# Recognizing an Arginine-Rich Strand on a DUF5615 Protein

A β-strand lined with charged side chains poses a double problem for a binding partner: its backbone needs well-aligned hydrogen bonds, while its long, flexible side chains are costly to remove from water. The site on this bacterial DUF5615 domain-containing protein presented such a strand, with arginines alternating with aromatic and aliphatic residues beside a lysine-bearing helix and loop.

Target sequence: MIKFLLDQNLSPKTVAFLRSLGWEAKDLRELGKSGADDHEIYELAKAGNWIFVTYDLDFSRRFMADKKLEGLILLRVHPQTVEILHPVLQDFLQKVKPEDLRGSIATLELHRYRLRKVRG

Starting 83-residue minibinder: MTYKERYRRRVAEVLSEELTEEDKKLIDRALDLFEKKYPDPAFFEWLAKDYILIKVDEKGNAVAVPDEDEVFEEIKKEYEEEQ

Folding the sequences together gives this model.
């Protein structure tokens, strides 16, 4: 089952939103990891088999390097308000099969997404 | 199978939809334009293997049309950095 881990810089409203759509989702604060550095966050996401959701492009480099993360959603939605982000997330998750997120980087923008397979 | 056929197949698979003839033509036309601008067969084989771009039109339809130079240039840069 696909589950999402949200970076702590995302609004708490966003984890609630994903849950309201029926997805399993947590943010880093719920795992007691507020203030963890990117290395710790990445290792945590790998260990729990989370699809990690973040605005931080550095996580794509980490995923490309070891290929072990369950999946990555990179947000490039501007402005970074929930009123803009939530429709983008909902539309993306309605259109793309959860199975295609596994082993992939999905880059979400306002009117398009890119999906890149990292692990076959 | 050509790279365009593989690309279209992956789009349909990801979206769980059968592509219309119009969708196929739009995808092929966009890929043709990018081939003319950046004639690099290895890049397009790489693109079709691991990458898709999906646009959402104003009616909410998902169409894989890689027709924006800015986005295509970003993807091309990713390819080059990894070679």
């Amino acid at each position: 089952m696909i589950k999402f881990l949200l970076d702590q810089n995302l609004s708490p409203k966003t984890v609630a939103f994903l849950r309201s759509l029926g997805w399993e989702a947590k943010d880093l604060r719920e795992l007691g990891k507020s203030g963890a550095d990117d290395h710790e966050i990445y290792e945590l996401a790998k260990a729990g088999n989370w699809i990690f959701v973040t605005y931080d492009l550095d996580f794509s480099r980490r995923f490309m390097a070891d290929k072990k993360l369950e999946g990555l959603i990179l947000l490039r939605v501007h402005p970074q308000t929930v009123e803009i982000l939530h429709p983008v997330l909902q539309d993306f998750l309605q259109k793309v099969k959860p199975e295609d997120l596994r082993g992939s980087i999905a880059t979400l923008e306002l009117h398009r997404y890119r999906l890149r397979k990292v692990r076959g | 199978m050509t790279y365009k056929e593989r690309y279209r197949r992956r789009v349909a698979e990801v979206l769980s939809e059968e592509l219309t003839e119009e969708d196929k033509k739009l995808i092929d036309r966009a890929l043709d334009l990018f081939e003319k601008k950046y004639p690099d067969p290895a890049f397009f084989e790489w693109l079709a293997k691991d990458y898709i771009l999906i646009k959402v039109d104003e009616k909410g339809n998902a169409v894989a049309v890689p027709d924006e130079d800015e986005v295509f240039e970003e993807i091309k840069k990713e390819y080059e950095e990894e070679q």

All structures and binding outcomes described here were computed, not measured.

In the starting model, binder residues D50 to V56 paired through their backbone with target residues H111 to K117. The binder's first helix met the target around V96 and K97, and its fourth helix faced target R112, R114 and R116. Each candidate was made from the best design so far, called the working design, and compared with it.

## W46Q and I54E

The first candidate combined W46Q in the binder's third helix with I54E in its strand. W46 had rested against target R116, while I54 had touched target Y113 and hydrogen-bonded to its backbone. Predicted binding was much weaker, and both mutations were dropped. No reliable bound arrangement emerged. Placing a carboxylate in a nonpolar setting may have been costly, as may losing the indole, but the effects could not be separated.

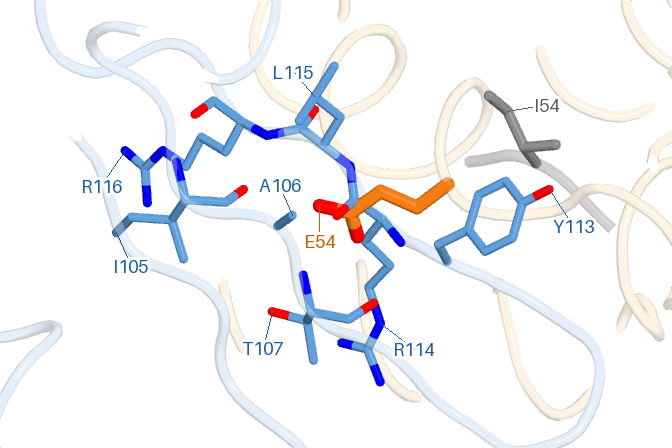
I54E laid onto the earlier pose near target Y113, R114 and L115, with the old side chain gray, the new one orange and target residues blue. Only one of the repeated predictions is pictured each time, with dashes for its possible hydrogen bonds; a bond that most other predictions lack is treated as absent in the text.

## I54W

I54W replaced the same isoleucine, beside target Y113, with a large aromatic residue. This candidate was predicted to bind more tightly and became the working design. W54 kept the Y113 interactions and also reached target F92 and V96. Binder K55 gained contact with target R112, although binder I52 and A62 lost some packing. The indole probably covered a nonpolar patch too wide for isoleucine.

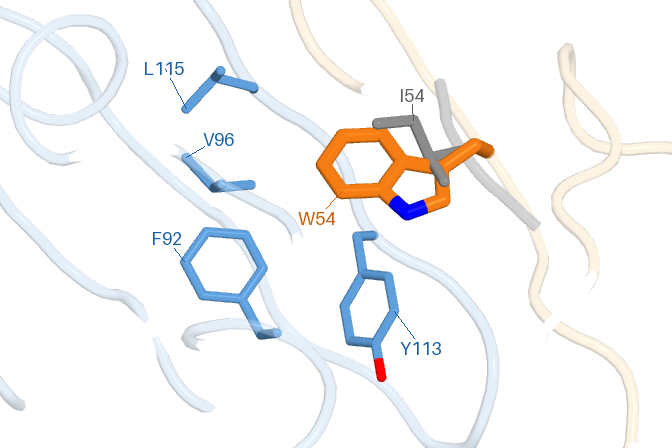
I54W among target F92, V96, Y113 and L115.

## D50R

D50R reversed the charge at the end of the binder's third helix, where aspartate had lain against target K117 and bonded to its backbone. The mutation was predicted to be harmful and was not kept. R50 preserved the backbone bond but lost the packing, and a hydrogen bond from binder S16 to target K97 disappeared. A cation was presumably a poor neighbor for this basic stretch.

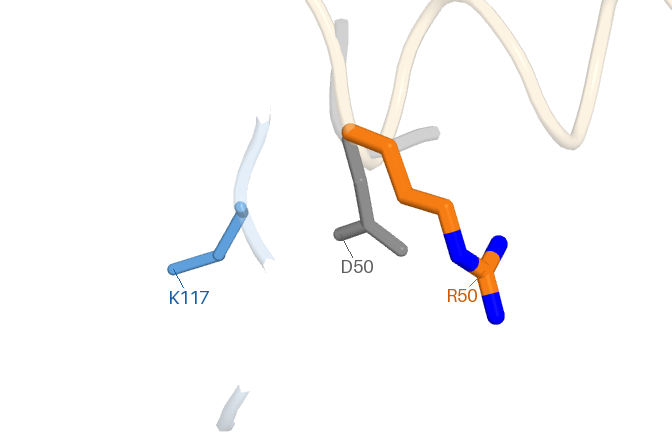
D50R beside target K117.

## E78R

In the binder's fourth helix, E78R replaced a glutamate that had formed a salt bridge with target R116. The candidate was predicted to bind far more weakly, so E78 stayed. The complex could not be modelled with confidence, but exchanging attraction for repulsion near the target's arginines was a likely cause.

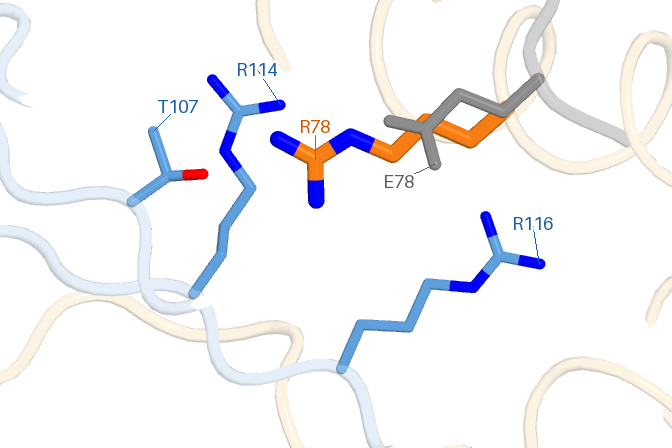
E78R laid onto the earlier pose, with target T107, R114 and R116.

## Y51E

Y51E put an acid in the binder's strand, where tyrosine had nestled against target R114 and R116. Predicted binding was much weaker, and Y51 was retained. The candidate's placement was too uncertain to assign contacts. Although glutamate complements arginine in charge, it probably could not replace the broad ring surface against which those side chains lay.

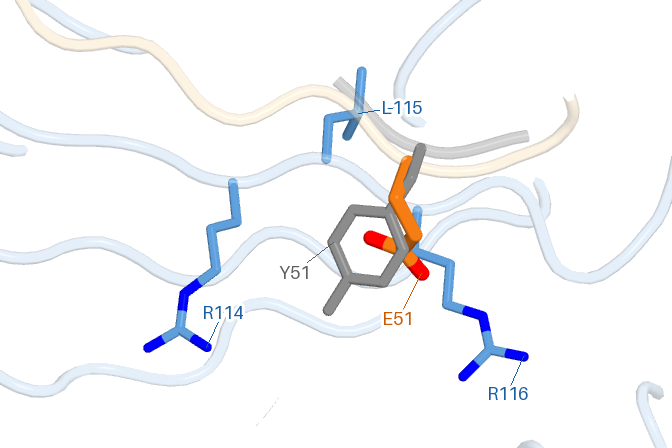
Y51E superimposed on the earlier pose beside target R114, L115 and R116.

## K55R

K55R exchanged one cation for another at a binder strand position touching target R112. The mutation was predicted to be harmless but offered no clear gain, so the working design kept lysine. R55 still leaned on R112, with their like charges close together. Both residues apparently supplied comparable contact through their long side chains.

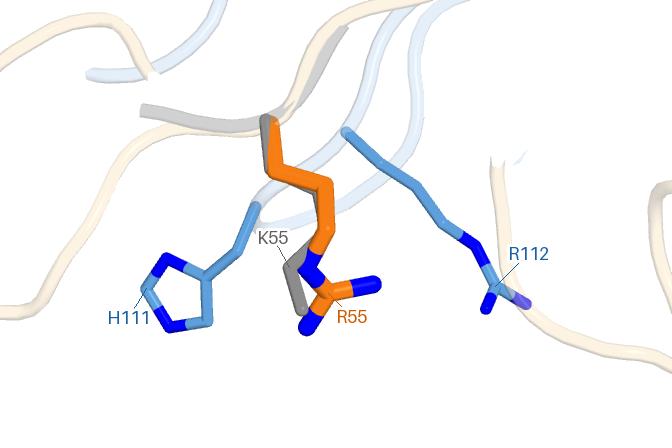
K55R near target H111 and R112.

## W54L

W54L shrank the binder side chain that had spanned target F92, V96 and Y113. The candidate was predicted to bind much more weakly and was set aside. L54 held the backbone bond and packing with Y113 but reached neither F92 nor V96. Like the original isoleucine, leucine seemed to offer suitable hydrophobicity with too little reach.

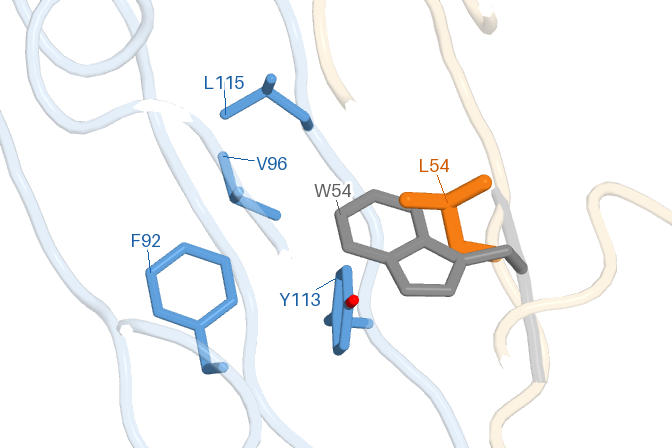
W54L with target F92, V96, Y113 and L115.

## V14R

In the binder's first helix, V14R replaced a valine that had touched target L115. This was predicted to be very harmful, and valine remained. No dependable model of the complex resulted. A long cation plausibly suited neither the space left by a compact nonpolar residue nor the nearby target lysines.

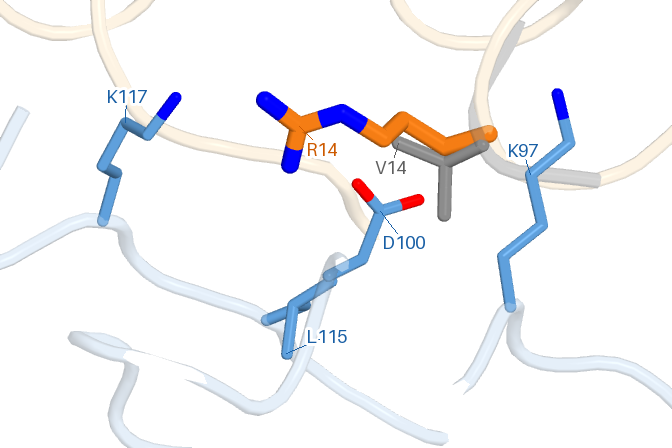
V14R near target K97, D100, L115 and K117.

## E17P

E17P introduced proline into a binder loop, replacing a glutamate that had paired with target K95. Predicted binding was stronger, and the mutation joined the working design. P17 made no persistent target contact, and binder S16 lost its hydrogen bond to target K97. However, binder V14 gained contact with target V96 and D100, as did binder A62 with target K95. Proline restricts backbone rotation and may have shaped the loop so that neighboring residues fitted better.

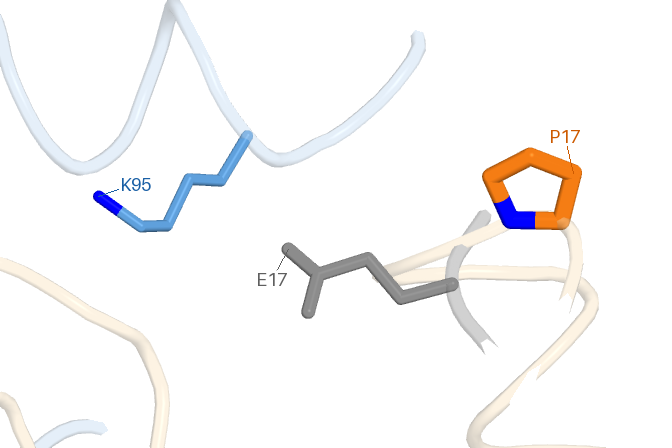
E17P and target K95.

## W46Y

W46Y placed a smaller aromatic ring in the binder's third helix, where tryptophan had lain against target R116. The candidate was predicted to bind more weakly, leaving W46 in place. Y46 hydrogen-bonded to R116 instead of resting on it, binder Y51 also bonded to R116, and binder E78 gained a salt bridge with target R114. These polar interactions, which compete with water, may have been worth less than the lost indole contact.

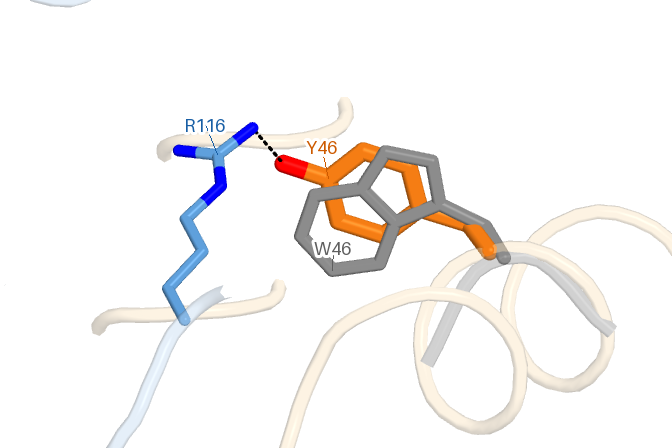
W46Y beside target R116.

## V56R

Just beyond the binder's strand, V56R replaced a valine that had touched target Y113 and shared a backbone bond with target H111. Much weaker predicted binding ruled the candidate out. R56 kept the backbone bond and formed a salt bridge with target D91, but it left Y113 and approached the like charge of target K95. The ion pair probably could not repay those costs.

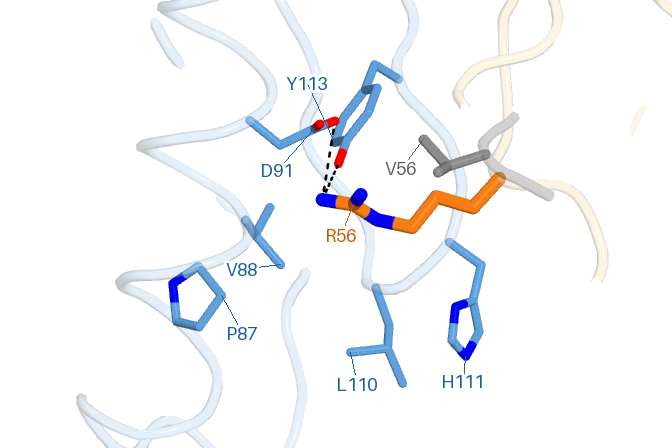
V56R with target D91, H111 and Y113 among its neighbors.

## G60S

G60S added a side chain to a binder loop glycine that had only grazed target K95. The mutation was predicted to be strongly harmful and was discarded. S60 had no lasting target contact, while binder V14 lost its packing with target V96, and binder A62 with target K95. Glycine may have allowed a turn geometry that serine strained, displacing other parts of the interface.

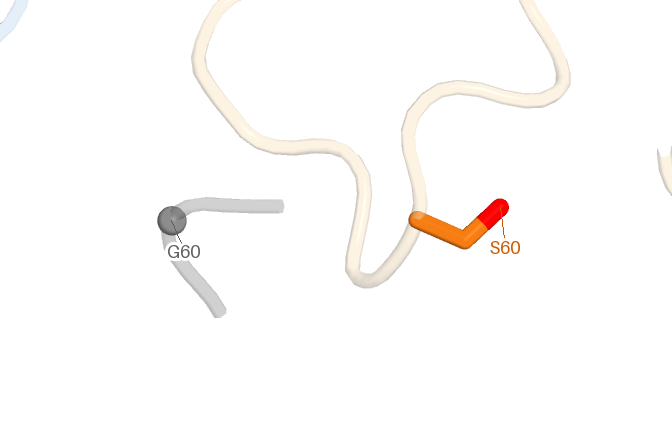
G60S with the old binder laid onto the new pose and no target residue close enough to draw.

## V14G

V14G removed the binder side chain that by then rested against target V96 and D100. The candidate was predicted to bind far more weakly, and the working design stood. It could not be placed reliably on the target. Glycine offers no side-chain surface and tends to destabilize helices, and either property could have contributed.

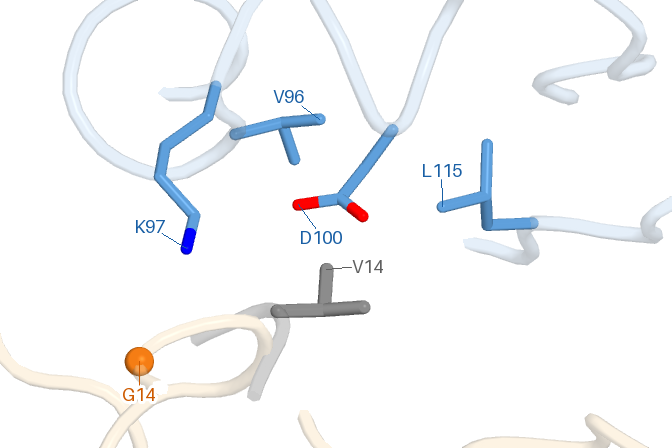
V14G laid onto the earlier pose near target V96, K97, D100 and L115.

## E13F and V14S

E13F and V14S changed adjacent residues in the binder's first helix. E13 had made a backbone-mediated hydrogen bond with target K97, and V14 had touched target V96 and D100. Predicted binding was much weaker, so neither was adopted. F13 kept its bond, and S14 hydrogen-bonded to D100 and the K97 backbone, but neither S14 nor binder W54 retained contact with V96. Lost nonpolar packing would fit the other results at position 14, although a contribution from E13F could not be excluded.

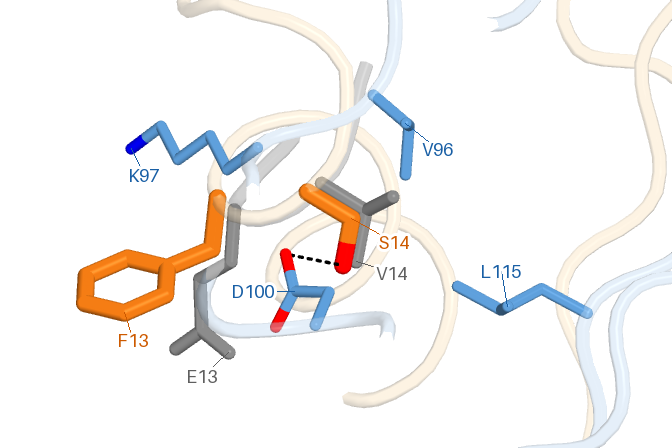
E13F and V14S with target V96, K97, D100 and L115.

## E70D

E70D shortened an acid in the binder's fourth helix that had formed a salt bridge with target R112. The mutation was predicted to be helpful and was carried forward. D70 maintained the bridge, and binder E74 no longer sat close to the like charge of target E109. The shorter side chain may have settled the helix in a less repulsive position.

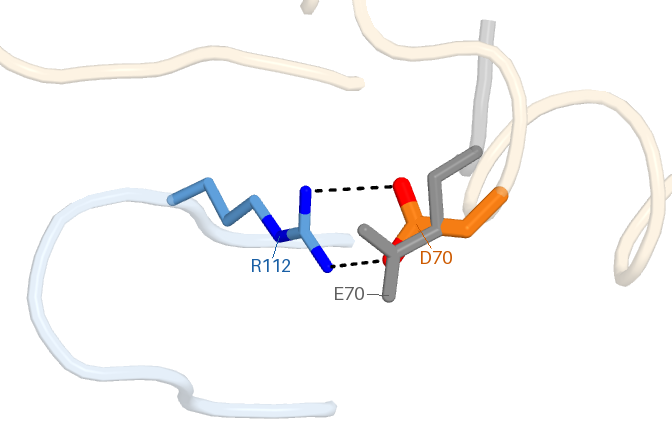
E70D beside target R112.

## K55W

K55W put an indole on the binder's strand, where lysine had lain along target R112. The candidate was predicted to bind much more weakly and was not taken forward. W55 still touched R112, but binder Y51 lost contact with target R114, and binder W54 with target L115. Binder E74 also returned to the vicinity of target E109. The bulky ring seemed to have disturbed the surrounding fit.

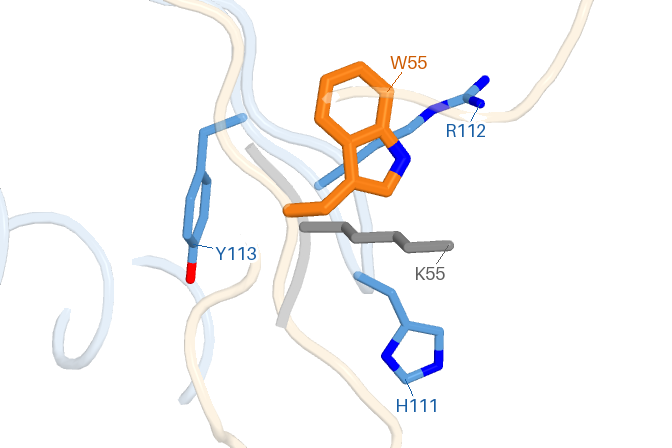
K55W near target H111, R112 and Y113.

## D70Q

D70Q substituted a neutral amide for the binder aspartate paired with target R112. Predicted binding was far weaker, so D70 remained. Q70 made no sustained target contact, and binder I75 lost its packing against target R114. Since glutamate and aspartate had both formed the salt bridge, negative charge appeared to be the main requirement, with length a refinement.

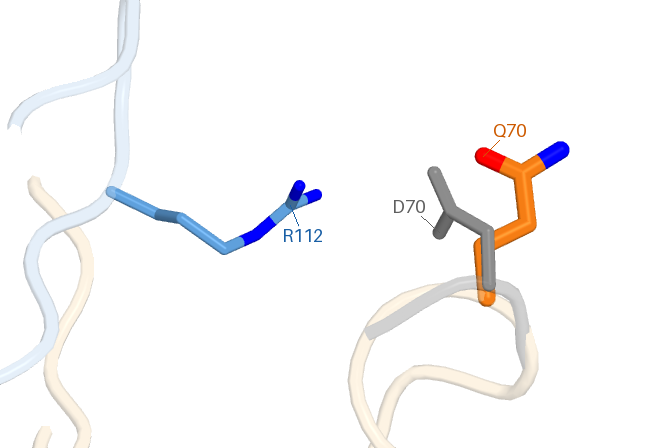
D70Q and target R112.

## D50T and K55W

This candidate combined D50T with K55W. Binder D50 had shared a backbone bond with target K117, and binder K55 had touched target R112. Together the mutations were predicted to be helpful, and both entered the working design. T50 kept the backbone bond and added contact with target R116, while W55 lay against R112. Binder V14 and S16 gained backbone bonds with target K97 and K95, respectively. Meanwhile, binder W46 left R116, and binder W54 lost contact with target F92 and V96.

Because K55W alone had been predicted to be very harmful in the same background, D50T accounted for the reversal, perhaps by reseating the strand. Whether D50T would have helped without W55 was not examined.

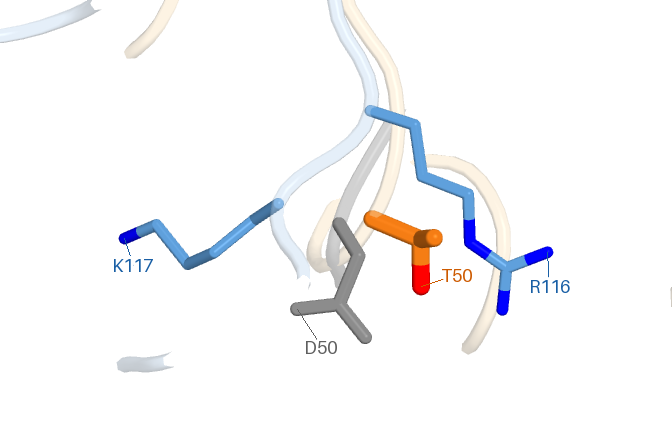
D50T beside target R116 and K117.

## The design with E17P, D50T, I54W, K55W and E70D

That last candidate was the best overall. It was predicted to bind much more tightly than the starting design, and its interface was modelled with confidence.

Final sequence: MTYKERYRRRVAEVLSPELTEEDKKLIDRALDLFEKKYPDPAFFEWLAKTYILWWVDEKGNAVAVPDEDDVFEEIKKEYEEEQ

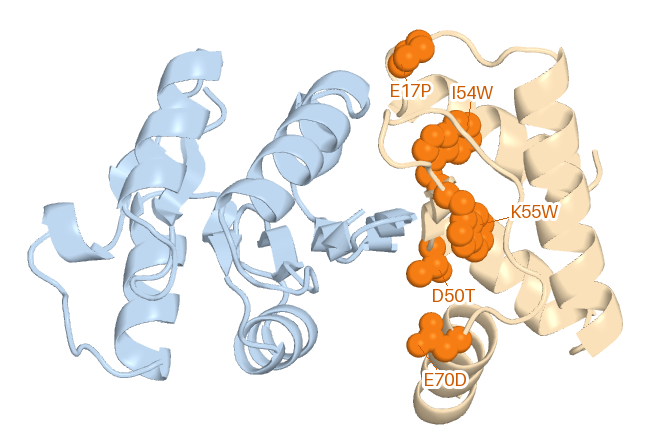
The final complex, with the target pale blue, the binder pale orange and side chains differing from the start as orange spheres.

## What the predictions favored

The predictions favored a binder whose residues 50 to 56 paired with the backbone of target H111 to K117. Tryptophan was preferred to smaller aliphatic residues at binder position 54, beside target Y113, although its contacts with target F92 and V96 did not persist. Tyrosine suited binder position 51, against the target's arginines, and compact, nonpolar valine suited positions 14 and 56. Position 55 accepted lysine or arginine, and tryptophan only alongside T50.

Acids on the binder's fourth helix complemented the basic strand, notably D70 facing target R112 and E78 facing target R116. In the binder's loops, P17 and G60 were favored, probably for their effects on backbone shape.

The predictions disfavored arginine at binder positions 14, 50, 56 and 78, glycine at 14, tyrosine in place of W46, and a neutral amide at 70. They also argued against giving up nonpolar packing for a polar group, even where the target offered it a hydrogen bond or an opposite charge.